Engineer: The target is a DUF6265 domain-containing protein from Sandaracinus amylolyticus. Its surface mixes greasy side chains with charged ones, so how can a 63-residue minibinder cover the former without stranding the latter away from water?

Target sequence: MMATTTTKTKGLVAAIALAIGACGGSCPEARTTTATAGGTGPLAGYGFLAGTWVADHDDGARTEETWTVPRGSVMPGSSHTEAADGRTRSWESLRIEQRGDAIFYVALPVGADGETSFAAVELEADRAVFENPQHDFPQRITYQLEGPEILRATVSDLGGATQTTWRMRREAR

Starting binder: MIIEVESVEEFLEEYPDFEELPDGEGISIFMDVYATYATEEERALFFYDEDGRLRVAIFPRRR

Backbone model:
Amino acid sequence: MMATTTTKTKGLVAAIALAIGACGGSCPEARTTTATAGGTGPLAGYGFLAGTWVADHDDGARTEETWTVPRGSVMPGSSHTEAADGRTRSWESLRIEQRGDAIFYVALPVGADGETSFAAVELEADRAVFENPQHDFPQRITYQLEGPEILRATVSDLGGATQTTWRMRREAR
Amino acid sequence: MIIEVESVEEFLEEYPDFEELPDGEGISIFMDVYATYATEEERALFFYDEDGRLRVAIFPRRR
């Protein structure tokens, strides 16, 4: 794969569909939009986010973002930026959680007076989008895998005219 | 809008009505925010983009 553009993947569907012919017409239809990385429950589709993701910045700072494998109705995460001199510069607690029939991305940055919630509006095998039209900035958070080792995070307004993007590499743990 | 700036000080020379907000106000998720400033009507978030260049995102304050 030489392109850096984001793509939706459907590769798992084709492999599962071949089993239909062997079953004589009674095979269950496979789902390929559900996460596969050990996740279970209503949040299993977010399993592609699980693990530790790292960005090294030009000023020597390092950001780590972590997510647990989804189980049950809450998927915790965190983000932490360490300055070049080793001090914690910033951090936030994160979670993805079910609220009734909806799913929310919730952030609590250090020093904030309260949480900010973004409603889930899109989920694919390698992509998730969350929105809050009432927030000043950002109003949209987008996660996109670019191959198995790079997670792209984009924050933007709803129109997409103002946006910025960060790429993080998967850290082996 | 997002524009490139050489420094916070240079921005404030052009836009002197902006005042620094206390820590924790106006923090934007996923931005490497260096500093947050505001007027009564606008918020300015200073951050480093992925190439290490200083930018400012300017947007209306919401209440």
């Amino acid at each position: 794969m030489m392109a850096t553009t984001t793509t939706k993947t459907k590769g798992l569907v084709a492999a599962i569909a071949l089993a239909i012919g062997a079953c004589g017409g009674s095979c269950p239809e496979a789902r390929t939009t559900t996460a596969t990385a050990g996740g279970t429950g209503p949040l299993a589709g977010y399993g592609f986010l699980a693990g530790t993701w790292v960005a090294d910045h030009d000023d020597g700072a390092r950001t780590e973002e972590t997510w647990t494998v989804p189980r049950g109705s809450v998927m915790p995460g965190s983000s932490h930026t360490e300055a070049a001199d080793g001090r914690t510069r910033s951090w936030e607690s994160l979670r993805i959680e079910q609220r009734g029939d909806a799913i929310f991305y919730v952030a609590l940055p250090v020093g904030a007076d309260g949480e900010t919630s973004f409603a889930a509006v899109e989920l694919e095998a390698d992509r998730a989008v969350f929105e809050n039209p009432q927030h000043d900035f950002p109003q949209r958070i987008t996660y996109q895998l670019e191959g198995p080792e790079i997670l792209r995070a984009t924050v933007s307004d709803l129109g997409g005219a103002t946006q910025t993007t960060w790429r993080m590499r998967r850290e082996a743990r | 809008m997002i524009i490139e700036v050489e420094s916070v000080e240079e921005f404030l020379e052009e836009y002197p009505d902006f005042e620094e907000l206390p820590d924790g106000e106006g923090i934007s998720i996923f931005m490497d925010v260096y500093a947050t400033y505001a007027t009564e009507e606008e918020r300015a978030l200073f951050f480093y983009d992925e190439d290490g260049r200083l930018r400012v995102a300017i947007f209306p304050r919401r209440r």

Analyst: The structures and outcomes here are all computed, so every statement about binding is a prediction. The starting binder has no reliable pose. It is our first reference, meaning the best design so far.

Engineer: A colleague expects Phe30Leu+Met31Gln+Phe59Met+Arg62Lys to bind more poorly than the reference. Do the predictions agree?

Analyst: Yes, predicted binding is weaker. Neither version settles into a credible pose, so contacts cannot explain why.

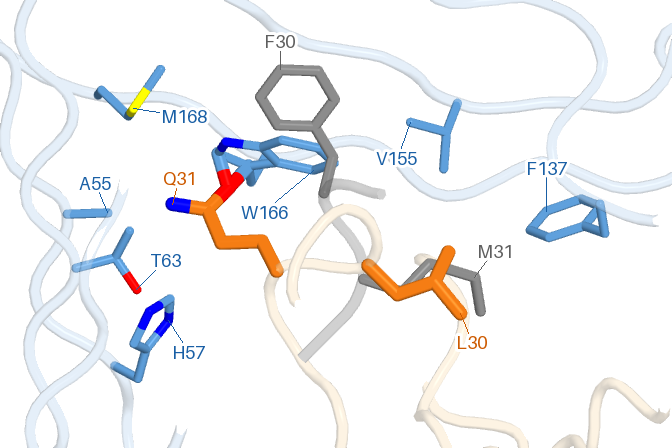
Phe30Leu+Met31Gln near target Phe137, Val155 and Trp166, with old side chains gray, new ones orange and target residues blue. Only one of the repeated predictions is pictured each time, with dashes for its possible hydrogen bonds; the text goes by what most predictions agree on, which may be fewer bonds.

Engineer: Is Gly24Tyr+Ala57Val predicted to be a stronger binder or a weaker one?

Analyst: Stronger, and it becomes the reference. A defined pose emerges, with Val57, on the binder's fourth strand, against target Phe137. Valine suits strands and offers more hydrophobic surface than alanine. Loop residue Tyr24 finds no lasting partner, though neither edit is tested alone.

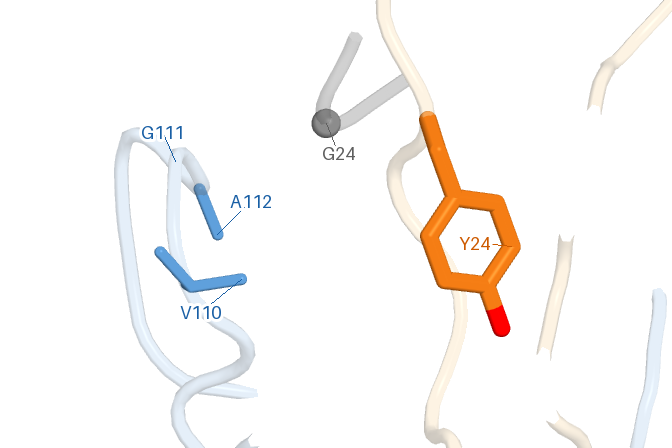
Gly24Tyr near target Val110, Gly111 and Ala112.

Engineer: Is predicted binding diminished with Phe59Met?

Analyst: Yes, diminished. Phe59, also on the fourth strand, rests against target Asp136 and Phe137, and with methionine the pose becomes uncertain. A flexible chain probably cannot replace a flat ring against this loop.

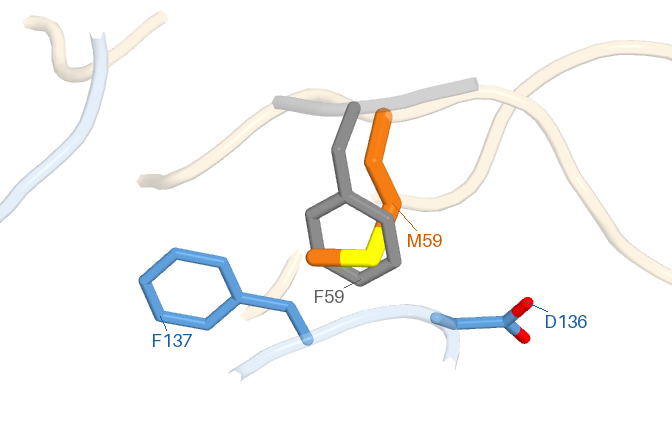
Phe59Met beside target Asp136 and Phe137.

Engineer: Say we introduce Ser28Phe+Asp32Arg+Phe59Arg. Gain, loss or no real change?

Analyst: A predicted loss, with no dependable pose. In the reference's loop, Ser28 hydrogen-bonds to target Glu92 and Asp32 forms a salt bridge with target Arg89. The edits remove that hydroxyl, reverse that charge and discard the Phe59 ring, any of which could matter.

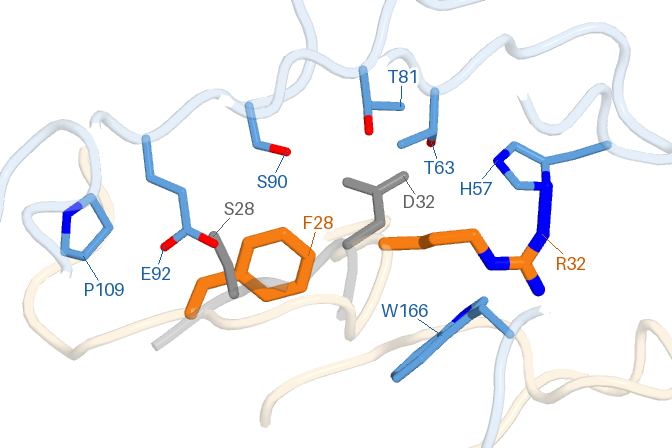
Ser28Phe+Asp32Arg near target His57, Thr81 and Glu92.

Engineer: My colleague thinks Phe47Asn+Asp49Val+Glu50Lys binds more poorly. Is that the prediction?

Analyst: Yes, by a wide margin, and the pose is unresolved. Phe47, on the binder's third strand, normally covers target Thr164 and Trp166, while Asp49 only grazes Trp166. Glu50 lies against that tryptophan and hydrogen-bonds to the target's Arg167 backbone. Losing the ring and reversing Glu50's charge are both plausible causes.

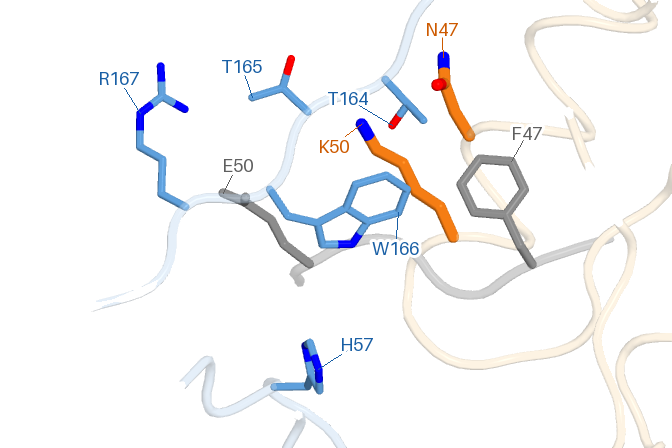
Glu50Lys+Phe47Asn, laid onto the earlier design's pose, near target Thr164, Trp166 and Arg167.

Engineer: Which describes Leu45Gln+Asp49Ser+Glu50Lys+Pro60Gln, stronger or weaker?

Analyst: Much weaker in the predictions, again without a trustworthy pose. Leu45, Asp49 and Pro60 only brush the target in the reference. That casts suspicion on Glu50Lys, shared with the previous design, although the others may support the binder's fold.

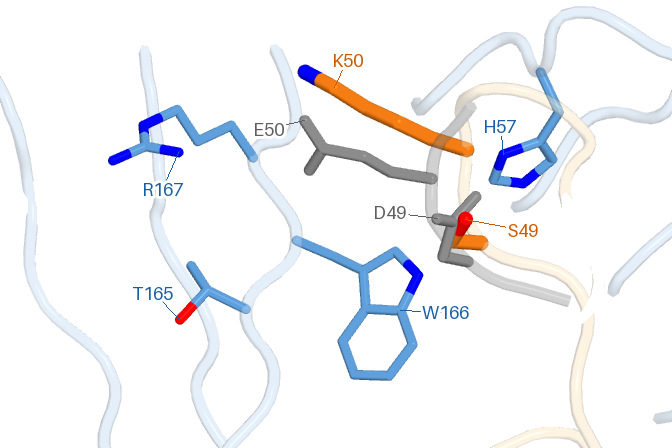
Glu50Lys+Asp49Ser, laid onto the earlier design's pose, near target Trp166 and Arg167.

Engineer: Does Ile27Ala+Ile29Gly+Asp32Asn+Tyr34Arg diminish predicted binding?

Analyst: No, it enhances it, and all these edits carry forward. The loop gives up Ile27's packing on target Ala107 and Phe118, and Ile29's on target Tyr105, Ile141 and Val155. Gly29 keeps the backbone hydrogen bond to target Glu92. Asn32 trades the salt bridge for a hydrogen bond to target Arg89 and lies against target His57 and Thr81. Position 34 has no stable contact before or after. Smaller side chains may let the loop settle differently, but the contacts leave the gain largely unexplained.

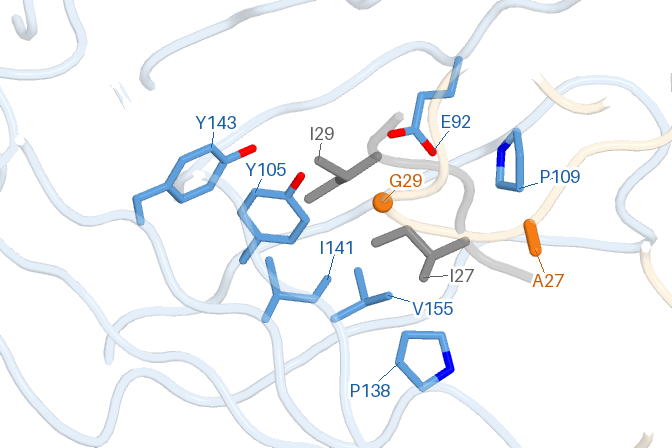
Ile29Gly+Ile27Ala near target Glu92, Tyr105, Pro109 and Ile141.

Engineer: Suppose we make Tyr24Leu+Phe30Ala+Met31Arg+Phe59Tyr. Gain, loss or neither?

Analyst: A predicted loss. Alanine gives up Phe30's packing on target Phe137, Pro138, Val155 and Trp166, and Leu24 reaches less of the target than tyrosine does. Tyr59 keeps the ring's contacts. Arg31 still touches target Trp166 and adds a salt bridge to target Glu65 and hydrogen bonds to target Tyr105 and Tyr143. These polar gains apparently cannot repay the lost hydrophobic cover.

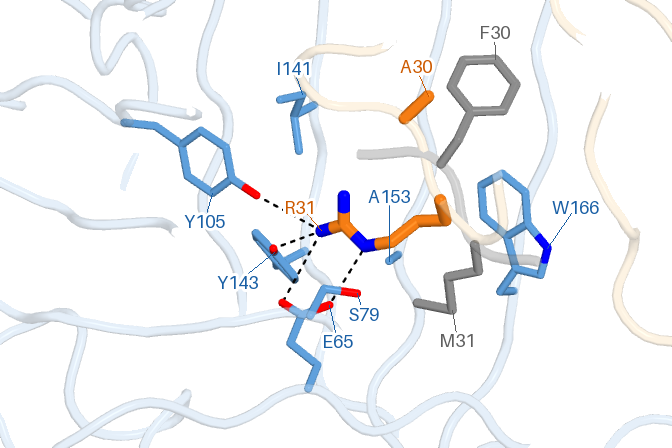
Met31Arg+Phe30Ala near target Glu65, Tyr105, Tyr143 and Trp166.

Engineer: My colleague expects poorer binding from Ser28Pro. Is that so?

Analyst: No, predicted binding is stronger, making this the reference. Ser28 lies against target Phe118, whereas proline meets target Pro138 and Val155 in a shifted pose. Binder Tyr24 and Gly26 gain hydrogen bonds to the target's Phe137 backbone and His135, respectively. Proline's ring probably both stiffens the loop and suits its nonpolar neighbors.

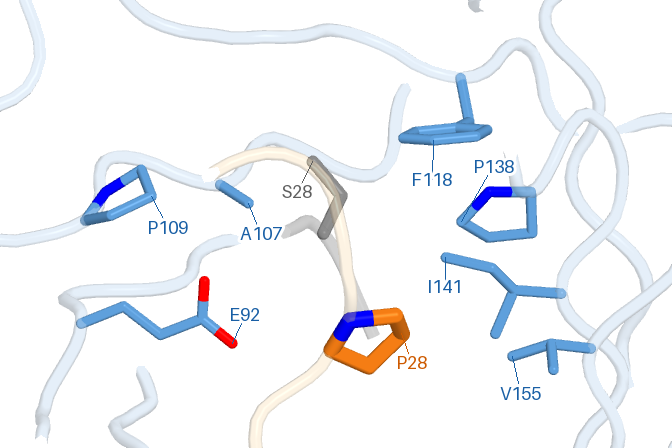
Ser28Pro near target Phe118, Pro138 and Val155.

Engineer: Would Met1His+Gly26Leu+Ala27Arg be stronger or weaker?

Analyst: Far weaker, as modelled. His1 preserves the backbone hydrogen bond to target Thr162. Leu26 exchanges glycine's bond to target His135 for packing on target Pro109 and Thr116. Arg27, replacing a lightly touching alanine, pairs with target Asp136 and bonds to the Phe137 backbone, while binder Arg62 and Tyr24 lose those same interactions. The new side chain seems merely to displace existing partners.

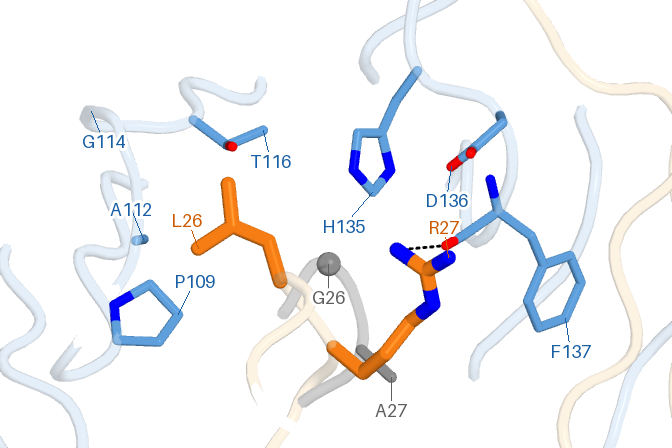
Gly26Leu+Ala27Arg near target Pro109, His135, Asp136 and Phe137.

Engineer: Is predicted binding diminished with Pro28Val+Arg63Glu?

Analyst: Yes, greatly. Val28 leaves target Pro138 and Val155 and only skims target Glu92, while binder Gly26 and Gly29 lose backbone hydrogen bonds. Valine is nonpolar too, so proline's shape may be what counts. However, Glu63 also removes a positive charge that lightly touches target Asp136, so the blame may be shared.

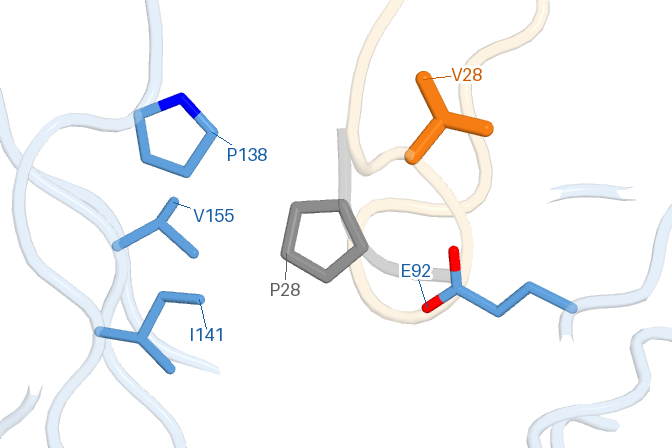
Pro28Val near target Glu92, Pro138 and Val155.

Engineer: Say we introduce Tyr15His+Glu25Lys+Phe47Tyr. Gain, loss or no real change?

Analyst: A predicted gain, so this becomes the reference. Lys25 extends glutamate's contact with target Pro109 to Ala112. Tyr47 retains the ring's packing on target Thr164 and Trp166, and its hydroxyl allows a hydrogen bond to Thr164. Binder Glu50 also regains its bond to the target's Arg167 backbone. Position 15 stays off the interface, and no single edit can take the credit.

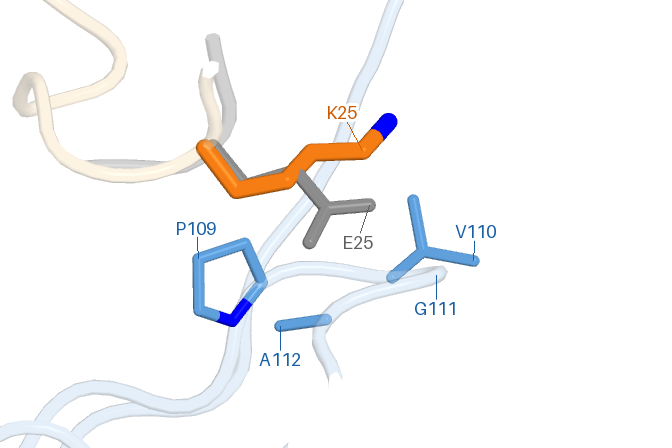
Glu25Lys near target Pro109, Val110 and Ala112.

Engineer: My colleague predicts poorer binding for Lys25Glu+Asn32Asp+Arg34Tyr. Do you agree?

Analyst: Yes, predicted binding is much poorer, and the pose moves. In the reference, Asn32 hydrogen-bonds to both target Asp59 and Arg89, and Arg34, on the second strand, now pairs with Asp59. Asp32 bridges to Arg89 but sits near Asp59's like charge, Tyr34 makes no stable contact, and Glu25 leaves target Pro109. A neutral amide probably fits better between opposite charges.

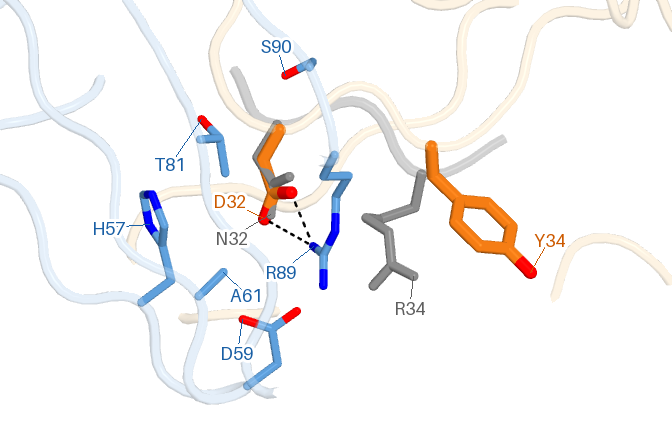
Asn32Asp+Arg34Tyr near target His57, Asp59 and Arg89.

Engineer: Is Lys25Arg+Phe30Pro+Tyr47Phe stronger or weaker?

Analyst: It is predicted to be far weaker, with a shifted pose. Phe30 spans target Ala153, Val155, Trp166 and Met168, while proline reaches only Ala153. Phe47 loses the hydrogen bond to target Thr164, and Arg25 moves to target Val110 and the Arg89 backbone. Uncovering the hydrophobic patch is a likely cause, though it is not isolated.

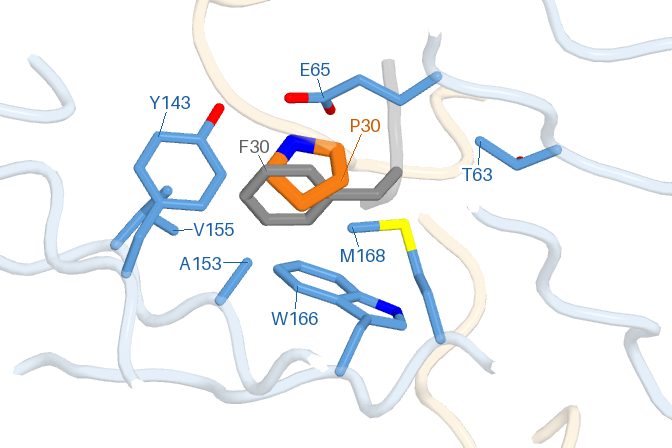
Phe30Pro near target Ala153, Val155, Trp166 and Met168.

Engineer: Does Tyr24Ile+Tyr48Glu diminish predicted binding?

Analyst: Yes, sharply. Ile24 loses tyrosine's packing on target Asp136 and its hydrogen bond to the Phe137 backbone. Tyr48 hardly touches target Trp166, and its replacement bonds to the target's Asp59 backbone but brings two negative charges together. Both edits could contribute.

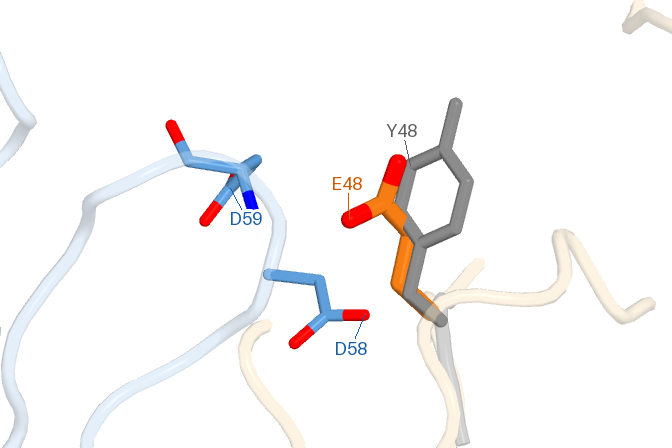
Tyr48Glu beside target Asp58 and Asp59.

Engineer: Suppose we make Ile2Phe+Gly26Arg+Met31Thr. Gain, loss or neither?

Analyst: A large predicted loss, with no reliable pose. In the reference, Ile2 on the first strand lies along target Thr162 to Thr164, Gly26 bonds to target His135, and Met31 covers target Phe137, Val155 and Trp166. Threonine is shorter and more polar, and the other replacements add bulk, but their effects cannot be separated.

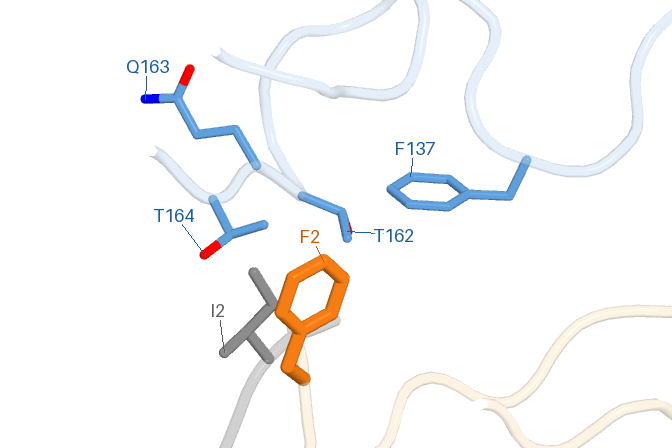
Ile2Phe near target Phe137, Thr162, Gln163 and Thr164.

Engineer: Which design is best overall?

Analyst: The one that adds Tyr15His+Glu25Lys+Phe47Tyr to Gly24Tyr+Ala57Val, Ile27Ala+Ile29Gly+Asp32Asn+Tyr34Arg and Ser28Pro. It is predicted to bind far better than the start, with a confidently modelled interface.

Final binder: MIIEVESVEEFLEEHPDFEELPDYKGAPGFMNVRATYATEEERALFYYDEDGRLRVVIFPRRR

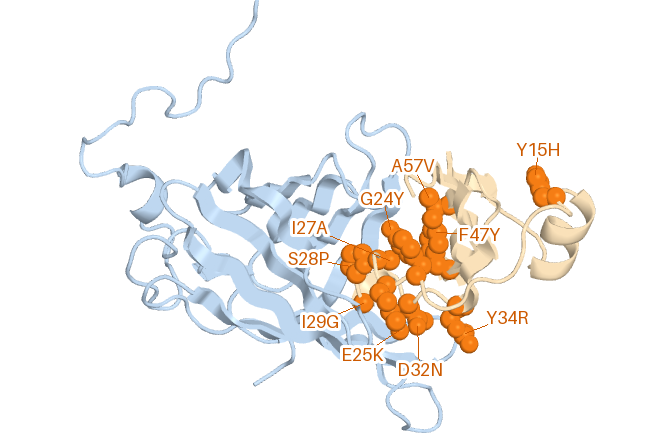
The whole final complex, target pale blue and binder pale orange, with side chains that differ from the start as orange spheres.

Engineer: So what does this target want from a binder?

Analyst: The predictions favor hydrophobic cover for target Phe137, Val155 and Trp166, supplied by binder Phe30, Met31, Val57, an aromatic ring at 59 and Tyr47, which also bonds to target Thr164. They favor a loop with Pro28 and small residues at 26, 27 and 29, flanked by Tyr24's hydrogen-bonding ring and Lys25's long chain. Binder Ile2 lies along the target's strand at the edge.

Among polar contacts, they favor neutral Asn32 between target Asp59 and Arg89, Arg34 toward Asp59, Glu50 toward target Arg167, and Arg43 and Arg62 toward target Asp136. They disfavor shrinking Phe30, making position 31 polar, enlarging Gly26, putting lysine at 50 and placing acids near target Asp59. Only the preferences for Pro28 over serine and Phe59 over methionine rest on single edits, and the others are inferred from combinations.